# Substitutions in a nanobody against a Microbacteriaceae response regulator

Our target is a response regulator transcription factor from Microbacteriaceae, possibly just one domain of it: LIATAAPHLGGRQTDDAERALADLTAREREIFQLIGQGRTNGEIAAALHLSDSTVKAHVGRVLSKLELRNRVDAVIRAYELGVVGH

Our starting nanobody, numbered sequentially along the chain, is: QVQLVESGGGLVQAGGSLRLSCAASGFTSNIIAVRWYRQAPGKEREWVAAINSDDGYTYYADSVKGRFTISRDNAKNTVYLQMNSLKPEDTAVYYCNVKKLISEDYSADYWGQGTQVTVSA

In silico complex, binder last:
């Protein structure tokens, strides 16, 4: 776990982010970690033995649950929350 | 189908400690996370802490970080909230909540009845 360098997020935004992360399903967490490691949807599909469309749906749910606009924001958030390298 | 029973609440002076327990029974498979919420009179229920069932990682609201610790004992199907350095603003009914996966895309919440924590100045 590499959480010591995570930036501080204040107040309600921090609580919402922490709550959302805690509520990811096992599959969503796997996908979020792989996104943070820089994997493409195709690489994720291969690693998890899923179709590309299934991965795309899961990525969308992760972005929605974590209130992220795009994949770049998801990579940044994964580092901020210390989930890269799990 | 999941039943949750909280215990351990009470009256304590500021600076004191309490340990809350949430015992789960019934159909406890596919639990994603166990959470603690609290609700003070006249306020909205607010999230306090969570533990993810898959990896055991713990998460905390900013207002309780460093003072509260969530932990679990899987053999007893029980989750604990150790509350240290309590403040009057921690006074609330504390609720245990379980988020359980029902299908790949849907989860449901189950709640206990709550336990009162009162912190006097």
């Amino acid at each position: 776990l590499i959480a010591t360098a995570a930036p501080h997020l204040g107040g309600r935004q921090t609580d919402d982010a922490e709550r959302a992360l805690a509520d990811l399903t096992a599959r969503e967490r796997e996908i979020f970690q792989l996104i943070g490691q820089g994997r493409t949807n195709g690489e994720i599909a291969a690693a998890l033995h899923l179709s590309d469309s299934t991965v795309k749906a899961h990525v969308g749910r992760v972005l929605s649950k974590l209130e992220l606009r795009n994949r770049v924001d998801a990579v940044i958030r994964a580092y901020e929350l210390g989930v890269v390298g799990h | 189908q999941v039943q949750l029973v909280e215990s351990g609440g009470g009256l304590v002076q500021a600076g004191g400690s309490l340990r809350l327990s949430c015992a789960a029974s019934g159909f406890t498979s596919n639990i994603i996370a166990v959470r603690w919420y609290r609700q003070a009179p006249g306020k909205e229920r607010e999230w306090v802490a969570a533990i993810n069932s898959d990896d055991g990682y713990t998460y905390y609201a900013d207002s309780v970080k460093g003072r509260f610790t969530i932990s679990r004992d899987n053999a007893k199907n029980t989750v604990y909230l150790q509350m240290n350095s309590l403040k009057p603003e921690d006074t609330a009914v504390y609720y245990c909540n379980v988020k359980k996966l029902i299908s790949e895309d849907y989860s449901a919440d189950y709640w206990g009845q709550g336990t009162q924590v009162t912190v006097s100045a």

Every structure and binding change we discuss is a computational prediction, not an experimental observation.

## Trial 1: S107T

We begin with the binder's Ser107, in CDR3, which makes no lasting contact with the target. Engineered into the starting design, our incumbent, S107T is predicted to loosen binding sharply. The variant has no reliable placement on the target. Threonine adds only a methyl group, and the contacts do not explain so large an effect.

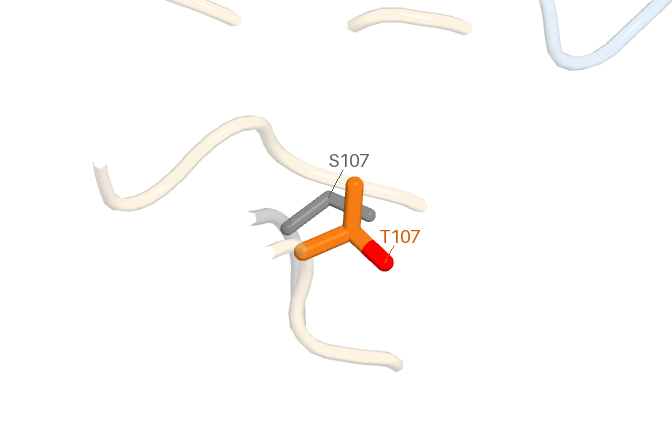
S107T on the incumbent's pose, with the old side chain gray and the new one orange; target residues, blue in these close-ups, are too distant to appear. In every panel, a dashed line is a polar contact in that particular model; only those that persist from model to model count as bonds in the text.

## Trial 2: R35K/N52D/Y57L

The binder's Arg35, in CDR1, forms a salt bridge with target Asp23. In CDR2, Asn52 hydrogen-bonds to the backbone of target Ala22, while Tyr57 rests against target His86 and hydrogen-bonds to it. R35K/N52D/Y57L on the target: probable impairment, and a large one. No convincing complex emerges. Lysine has less reach than arginine, aspartate lacks asparagine's hydrogen-bond donor, and leucine has no hydroxyl, so any of these could be responsible.

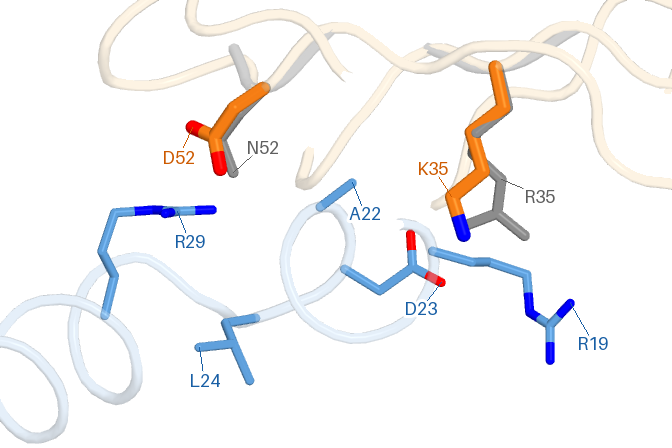
N52D and R35K on the incumbent's pose, near target Arg19, Ala22, Asp23, Leu24 and Arg29.

## Trial 3: N52V/D54F/D55K

Staying in CDR2, we have Asn52 bonded to the target's backbone, Asp54 against target Ala26, and Asp55 paired with target Arg29. The N52V/D54F/D55K variant should bind far less tightly than the incumbent. Again the binding mode is unresolved. Putting lysine opposite an arginine is a plausible cause, but the lost amide and the bulky new ring are suspects too.

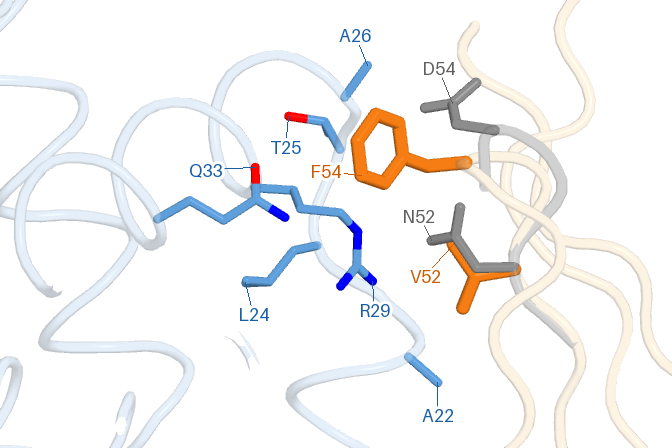
N52V and D54F on the incumbent's pose, with target Ala22, Leu24, Thr25, Ala26 and Arg29.

## Trial 4: N52Y

Now we change only the binder's Asn52, the partner of target Ala22. The predicted result for N52Y is a heavy loss relative to the incumbent. There is no dependable pose to inspect, but we can infer that a large ring fits poorly where a small amide meets the target's backbone.

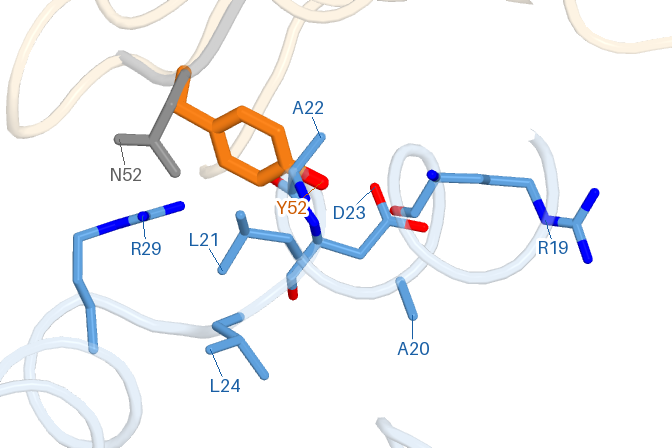
N52Y on the incumbent's pose, beside target residues Arg19 through Leu24 and Arg29.

## Trial 5: R35F

Next comes the binder's Arg35, with its salt bridge to target Asp23. Under R35F, predicted binding is much worse. The model cannot place this variant with confidence. Phenylalanine offers a carboxylate neither a positive charge nor a hydrogen bond, which is the likely problem.

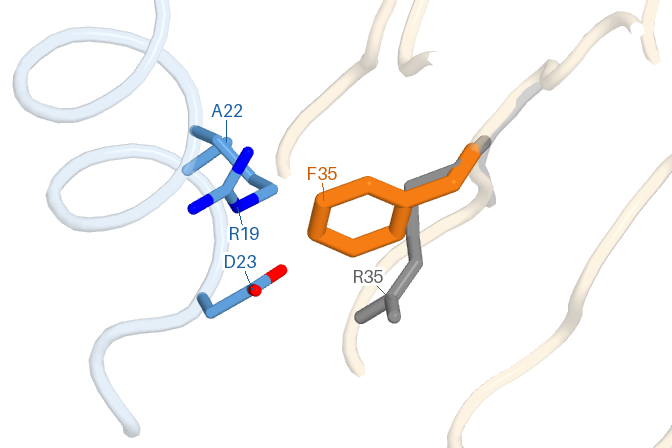
R35F on the incumbent's pose, with target Arg19, Ala22 and Asp23.

## Trial 6: Y57D/D105I/S107T

The binder's Tyr57 contacts target His86, Asp105 in CDR3 pairs with target Arg61, and Ser107 has no regular partner. The binder bearing Y57D/D105I/S107T is predicted to engage the target more tightly than the incumbent, and takes its place.

Asp57 forms a salt bridge with target Arg29. Ile105 grazes target Ser64, and Thr107 grazes Ser64 and Glu67. Elsewhere, binder Ile32 meets target Lys65, binder Asp54 meets target Thr25, and the backbone of binder Tyr60 bonds to target Glu18. The new charge pair looks helpful, but we cannot divide the credit yet. Notice that S107T, so costly alone, is accommodated in this company.

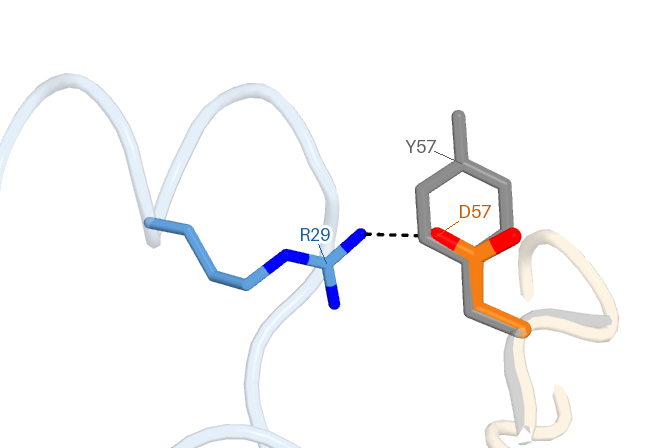
Y57D and target Arg29, with the old binder laid onto the new pose.

## Trial 7: I105D

The binder's Ile105 only brushes target Ser64, and this trial restores the original aspartate. Engineered into the incumbent, I105D is predicted to weaken binding greatly. Asp105 skims target Gly60 and Ser64 without recovering its salt bridge to Arg61. So isoleucine matters in this background, more than its contacts suggest. Perhaps an unpaired charge is costly at this edge of the interface.

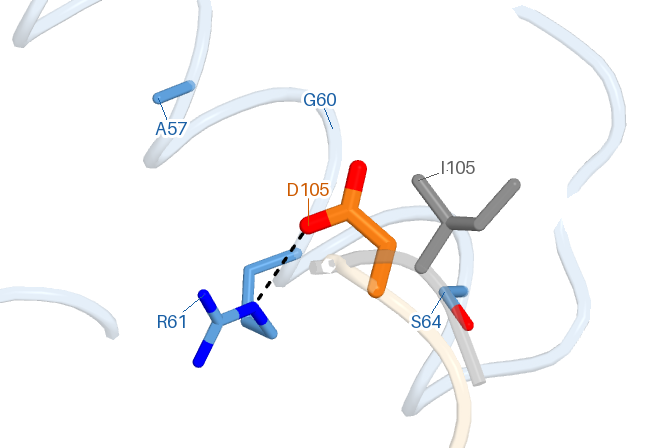
I105D near target Ala57, Gly60, Arg61 and Ser64, with the old binder laid onto the new pose.

## Trial 8: D55G/K99L/L101R

The binder's Asp55 bonds to the backbone of target Ala26 and pairs with Arg29. In CDR3, Lys99 lies against target Asp23 and pairs with Glu67, while Leu101 rests on target Arg61. D55G/K99L/L101R on the target: probable severe impairment. No trustworthy pose results. Two charged partners disappear and an arginine arrives near another arginine, so we have several explanations and cannot separate them here.

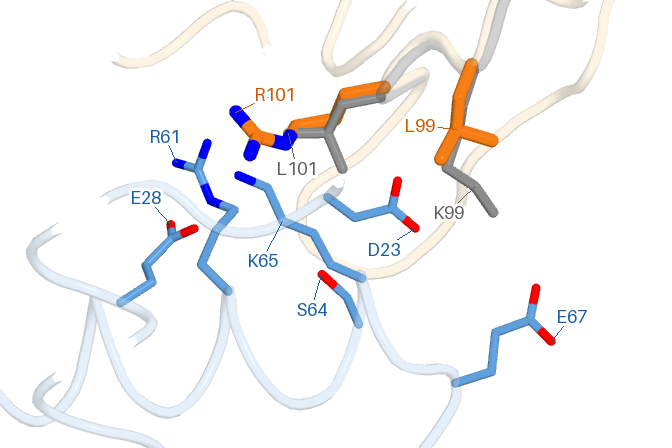
K99L and L101R on the incumbent's pose, with target Asp23, Arg61, Ser64, Lys65 and Glu67.

## Trial 9: D109S

Asp109, in the binder's CDR3, has no persistent contact with the target. The D109S variant should bind about as well as the incumbent, which we keep. Serine finds no partner either, although binder Lys99 gains a hydrogen bond to the backbone of target Lys65. This charge appears dispensable.

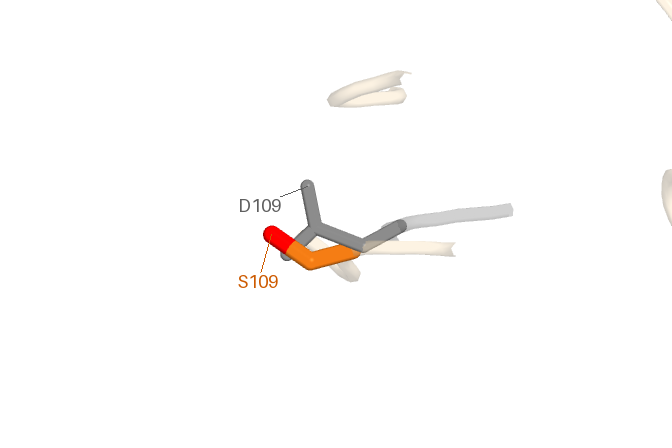
D109S, with no target residue near enough to be drawn.

## Trial 10: D57Y/L101F/T107L

The binder's Asp57 pairs with target Arg29, Leu101 leans on target Arg61, and Thr107 lightly touches target Ser64 and Glu67. For D57Y/L101F/T107L, the computed result is parity with the incumbent, so nothing is carried forward.

Tyr57 only grazes Arg29, but Phe101 packs against target Arg61 and Lys65, and Leu107 also reaches Lys65. The backbone of binder Ile105 gains a bond to target Ser64, while binder Tyr60 loses its bond to target Glu18 and binder Lys99 its packing on target Asp23. Extra CDR3 packing may offset the missing salt bridge, which is evidently not indispensable.

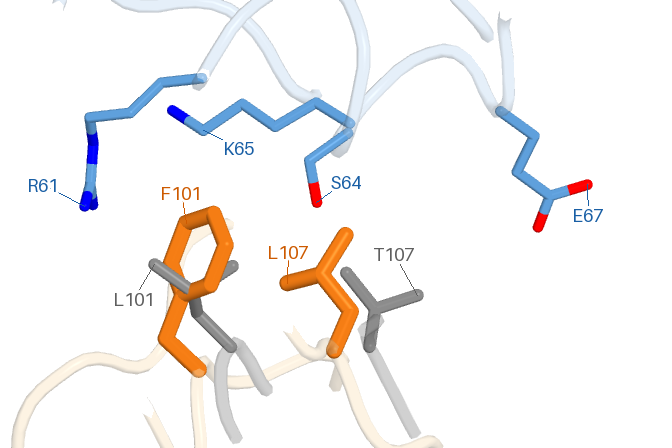
L101F and T107L with target Arg61, Ser64, Lys65 and Glu67.

## Trial 11: K99R/L101F/T107S

In the binder's CDR3, Lys99 contacts target Asp23 and Glu67, Leu101 contacts target Arg61, and Thr107 brushes target Ser64 and Glu67. Under K99R/L101F/T107S, predicted binding is essentially unaffected, and the incumbent stays.

Arg99 bridges both target acids and bonds to the backbone of target Lys65. Phe101 covers target Arg61, Ser64 and Lys65, while Ser107 loses touch. Binder Glu44 pairs with target Arg12, but binder Tyr59 and Tyr60 lose contacts with target Glu18. Gains and losses may cancel, and arginine seems an acceptable stand-in for lysine.

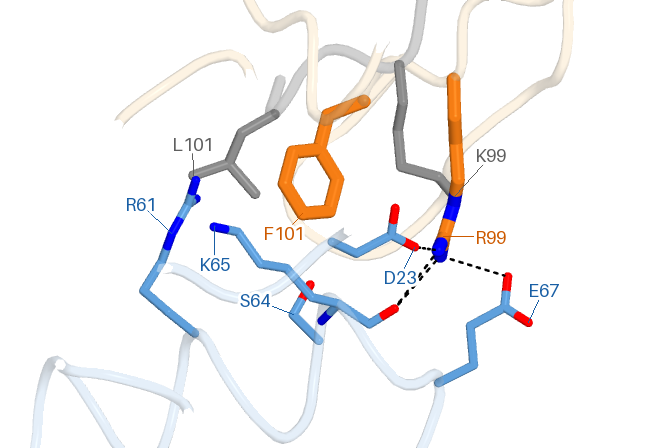
K99R and L101F with target Asp23, Arg61, Ser64, Lys65 and Glu67.

## Trial 12: D57R

We return to the binder's Asp57 and its salt bridge with target Arg29. The binder bearing D57R is expected to engage the target less tightly than the incumbent. Arg57 now puts a positive charge close to Arg29, and binder Tyr59 loses its hydrogen bond to that residue. Binder Ile32 and Asp54 also lose packing. Repulsion is the likely cause, since a neutral tyrosine was tolerated here, albeit alongside other substitutions.

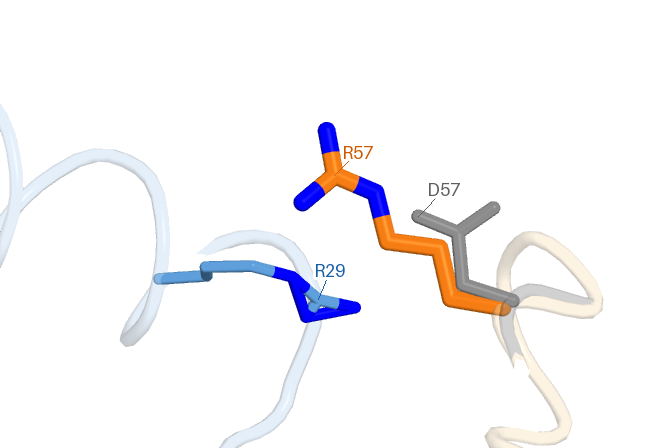
D57R and target Arg29, with the old binder laid onto the new pose.

## Trial 13: Y59L

Tyr59, in the binder's CDR2, packs against target Glu18, Leu21 and Ala22 and hydrogen-bonds to Arg29. Engineered into the incumbent, Y59L is predicted to loosen binding substantially.

Leucine keeps only the contacts with Leu21 and Ala22. Binder Arg35 and Asn52 gain bonds to the target's backbone, while binder Trp47, Asp55 and Tyr60 each lose a contact. Between a glutamate and an arginine, a purely aliphatic side chain probably leaves polar needs unmet.

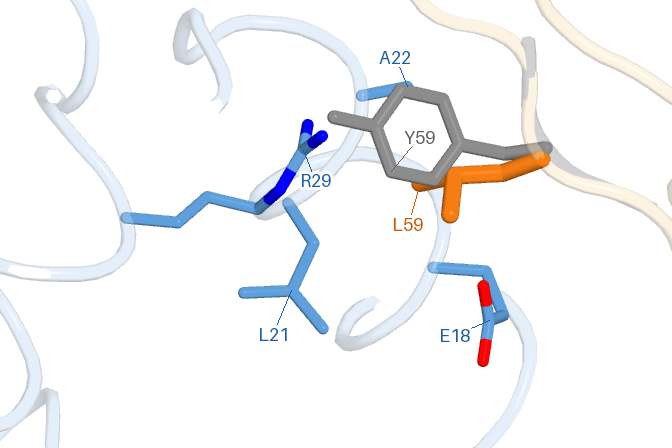
Y59L with target Glu18, Leu21, Ala22 and Arg29, the old binder laid onto the new pose.

## Trial 14: A33N

The binder's Ala33, in CDR1, makes only glancing contact with target Ala22 and Asp23. A33N on the target: probable impairment. Yet Asn33 hydrogen-bonds to Asp23 and to the backbone of Ala22, and binder Ile105 gains a backbone bond to target Ser64. These contacts do not explain the loss, though crowding or the cost of stripping water from an amide might.

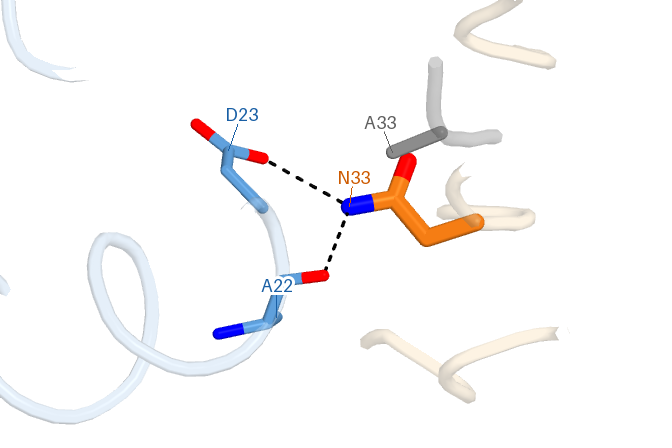
A33N with target Ala22 and Asp23.

## Trial 15: Y59H

Consider again the binder's Tyr59, lying on target Glu18, Leu21 and Ala22 and bonded to Arg29. The Y59H variant should bind more tightly than the incumbent, and we carry it forward.

His59 hydrogen-bonds to both Glu18 and Arg29, and still packs on Glu18 and Ala22. A ring that can both donate and accept hydrogen bonds plausibly suits these oppositely charged neighbors, as leucine cannot. Binder Asn52 gains a bond to the backbone of target Asp23, and binder Asp54 pairs with target Arg61, though it also nears Glu28. The gain comes despite losing salt bridges from binder Asp55 to target Arg29 and from binder Lys99 to target Glu67.

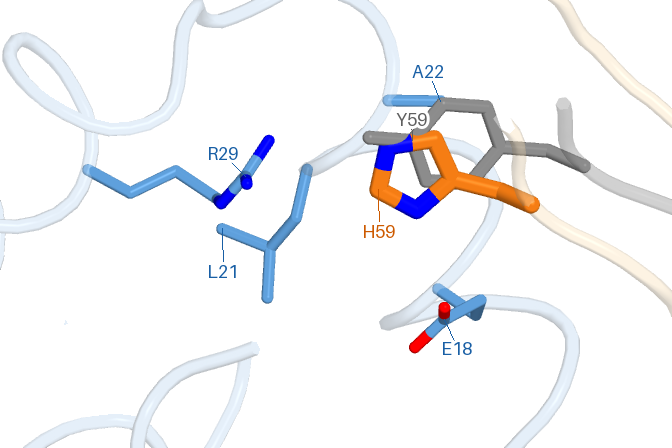
Y59H with target Glu18, Leu21, Ala22 and Arg29.

## Trial 16: E104F

Glu104, in the binder's CDR3, hydrogen-bonds through its backbone to target Ser64. For E104F, the predicted result is a gain, making this the new incumbent. Phe104 merely skims target Gly60 and Ser64, but its neighbor Ile105 now packs against target Glu67 and Arg69. The benefit may therefore be indirect, through a better-seated loop or the removal of an unpaired charge.

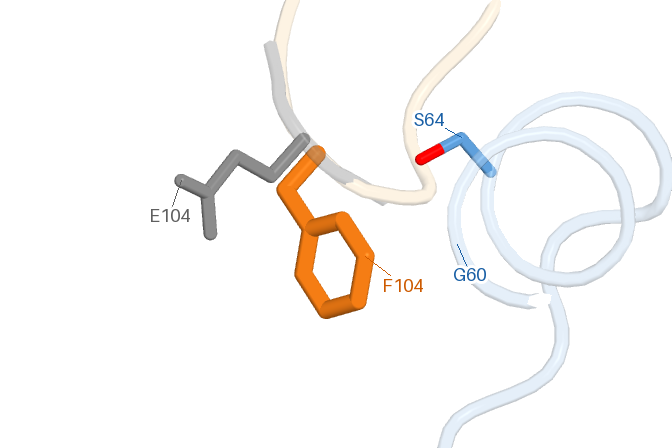
E104F with target Gly60 and Ser64.

## Trial 17: K99L

In this incumbent, the binder's Lys99 lies against target Asp23 and forms a salt bridge with it. Under K99L, computed binding is far worse, and no clear pose survives. Arginine was tolerated here in combination, whereas both leucine variants fare badly, which suggests that the positive charge is what counts.

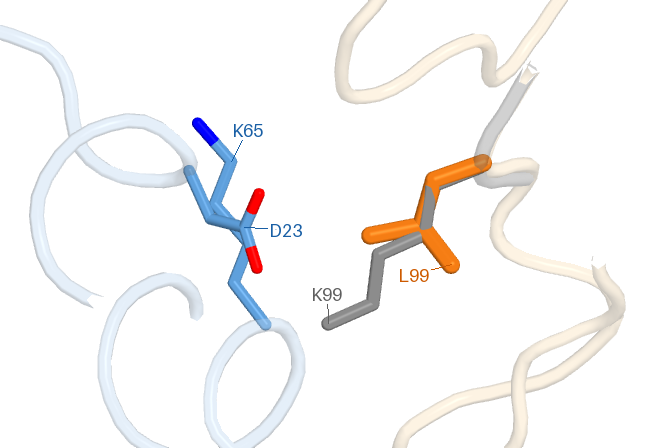
K99L on the incumbent's pose, with target Asp23 and Lys65.

## Trial 18: N52H

The binder's Asn52 now bonds to the backbone of target Ala22, Asp23 and Leu24, and rests on Thr25. The binder bearing N52H is predicted to engage the target much less tightly than the incumbent. It adopts a different pose, with His52 bonded to target Arg27 and the backbone of His49, and packed against Leu50. Histidine is polar, but presumably cannot reproduce the amide's fit at the original site.

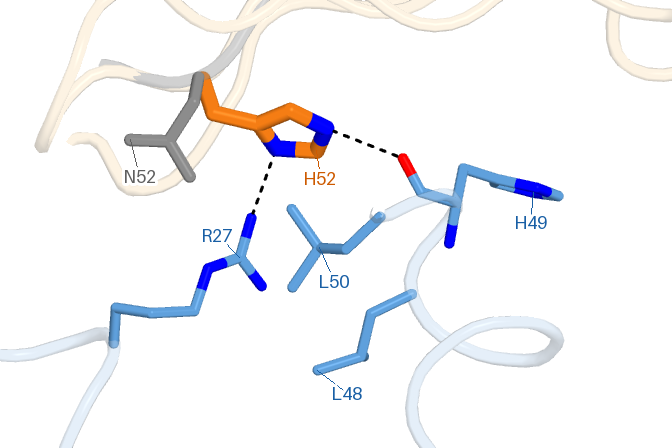
N52H with target Arg27, Leu48, His49 and Leu50, the old binder laid onto the new pose.

## Trial 19: A50R

Ala50, in the binder's CDR2, just touches target Ala22. Engineered into the incumbent, A50R is predicted to loosen binding drastically, so we leave it behind. The model finds no credible arrangement, probably because a long, charged side chain has no room where the two proteins approach so closely.

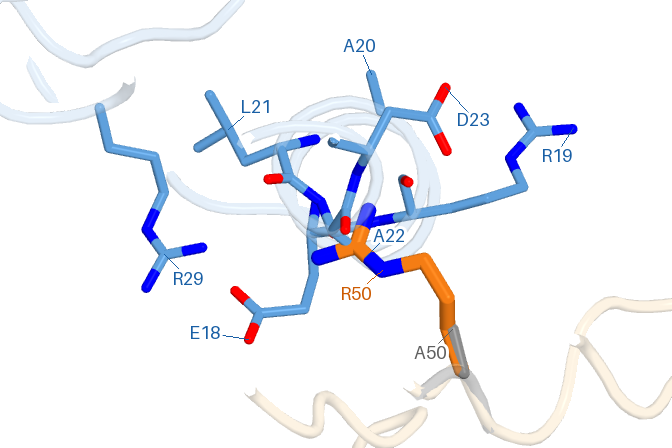
A50R on the incumbent's pose, near target residues Glu18 through Asp23 and Arg29.

## What this target wants from a binder

The best design carries Y57D/Y59H/E104F/D105I/S107T. It has a confidently modelled interface and is predicted to bind far better than the starting nanobody.

Its sequence is: QVQLVESGGGLVQAGGSLRLSCAASGFTSNIIAVRWYRQAPGKEREWVAAINSDDGDTHYADSVKGRFTISRDNAKNTVYLQMNSLKPEDTAVYYCNVKKLISFIYTADYWGQGTQVTVSA

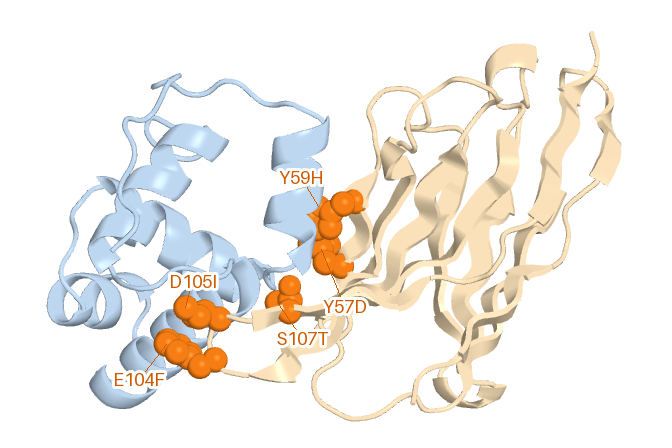
The whole final complex, with the target pale blue, the binder pale orange, and side chains that differ from the start as orange spheres.

The predictions favor a polar core around target Ala22 and Asp23. The binder needs positive side chains facing Asp23, here Arg35 and Lys99, and asparagine at position 52 to bond with the target's backbone. Binder positions 33 and 50 do best as the small alanines they began as. Nearby, framework Trp47 rests on target Asp15, Glu18 and Arg19, though no trial tests it.

Facing target Arg29, the predictions favor aspartate at binder position 57, with tyrosine tolerated in combination, and histidine at 59 to link Arg29 with Glu18. In CDR3 they favor hydrophobic Phe104 and Ile105, the latter packing on target Glu67 and Arg69. Binder positions 101 and 109 look permissive, while 107 depends on its context.

The predictions argue against hydrophobic replacements for the charges facing target Asp23, a positive charge beside target Arg29, and added bulk near target Ala22. They also disfavor leucine at binder position 59 and a return to acids at 104 or 105. And we should avoid judging a substitution by its new contacts alone, because extra hydrogen bonds can accompany weaker predicted binding.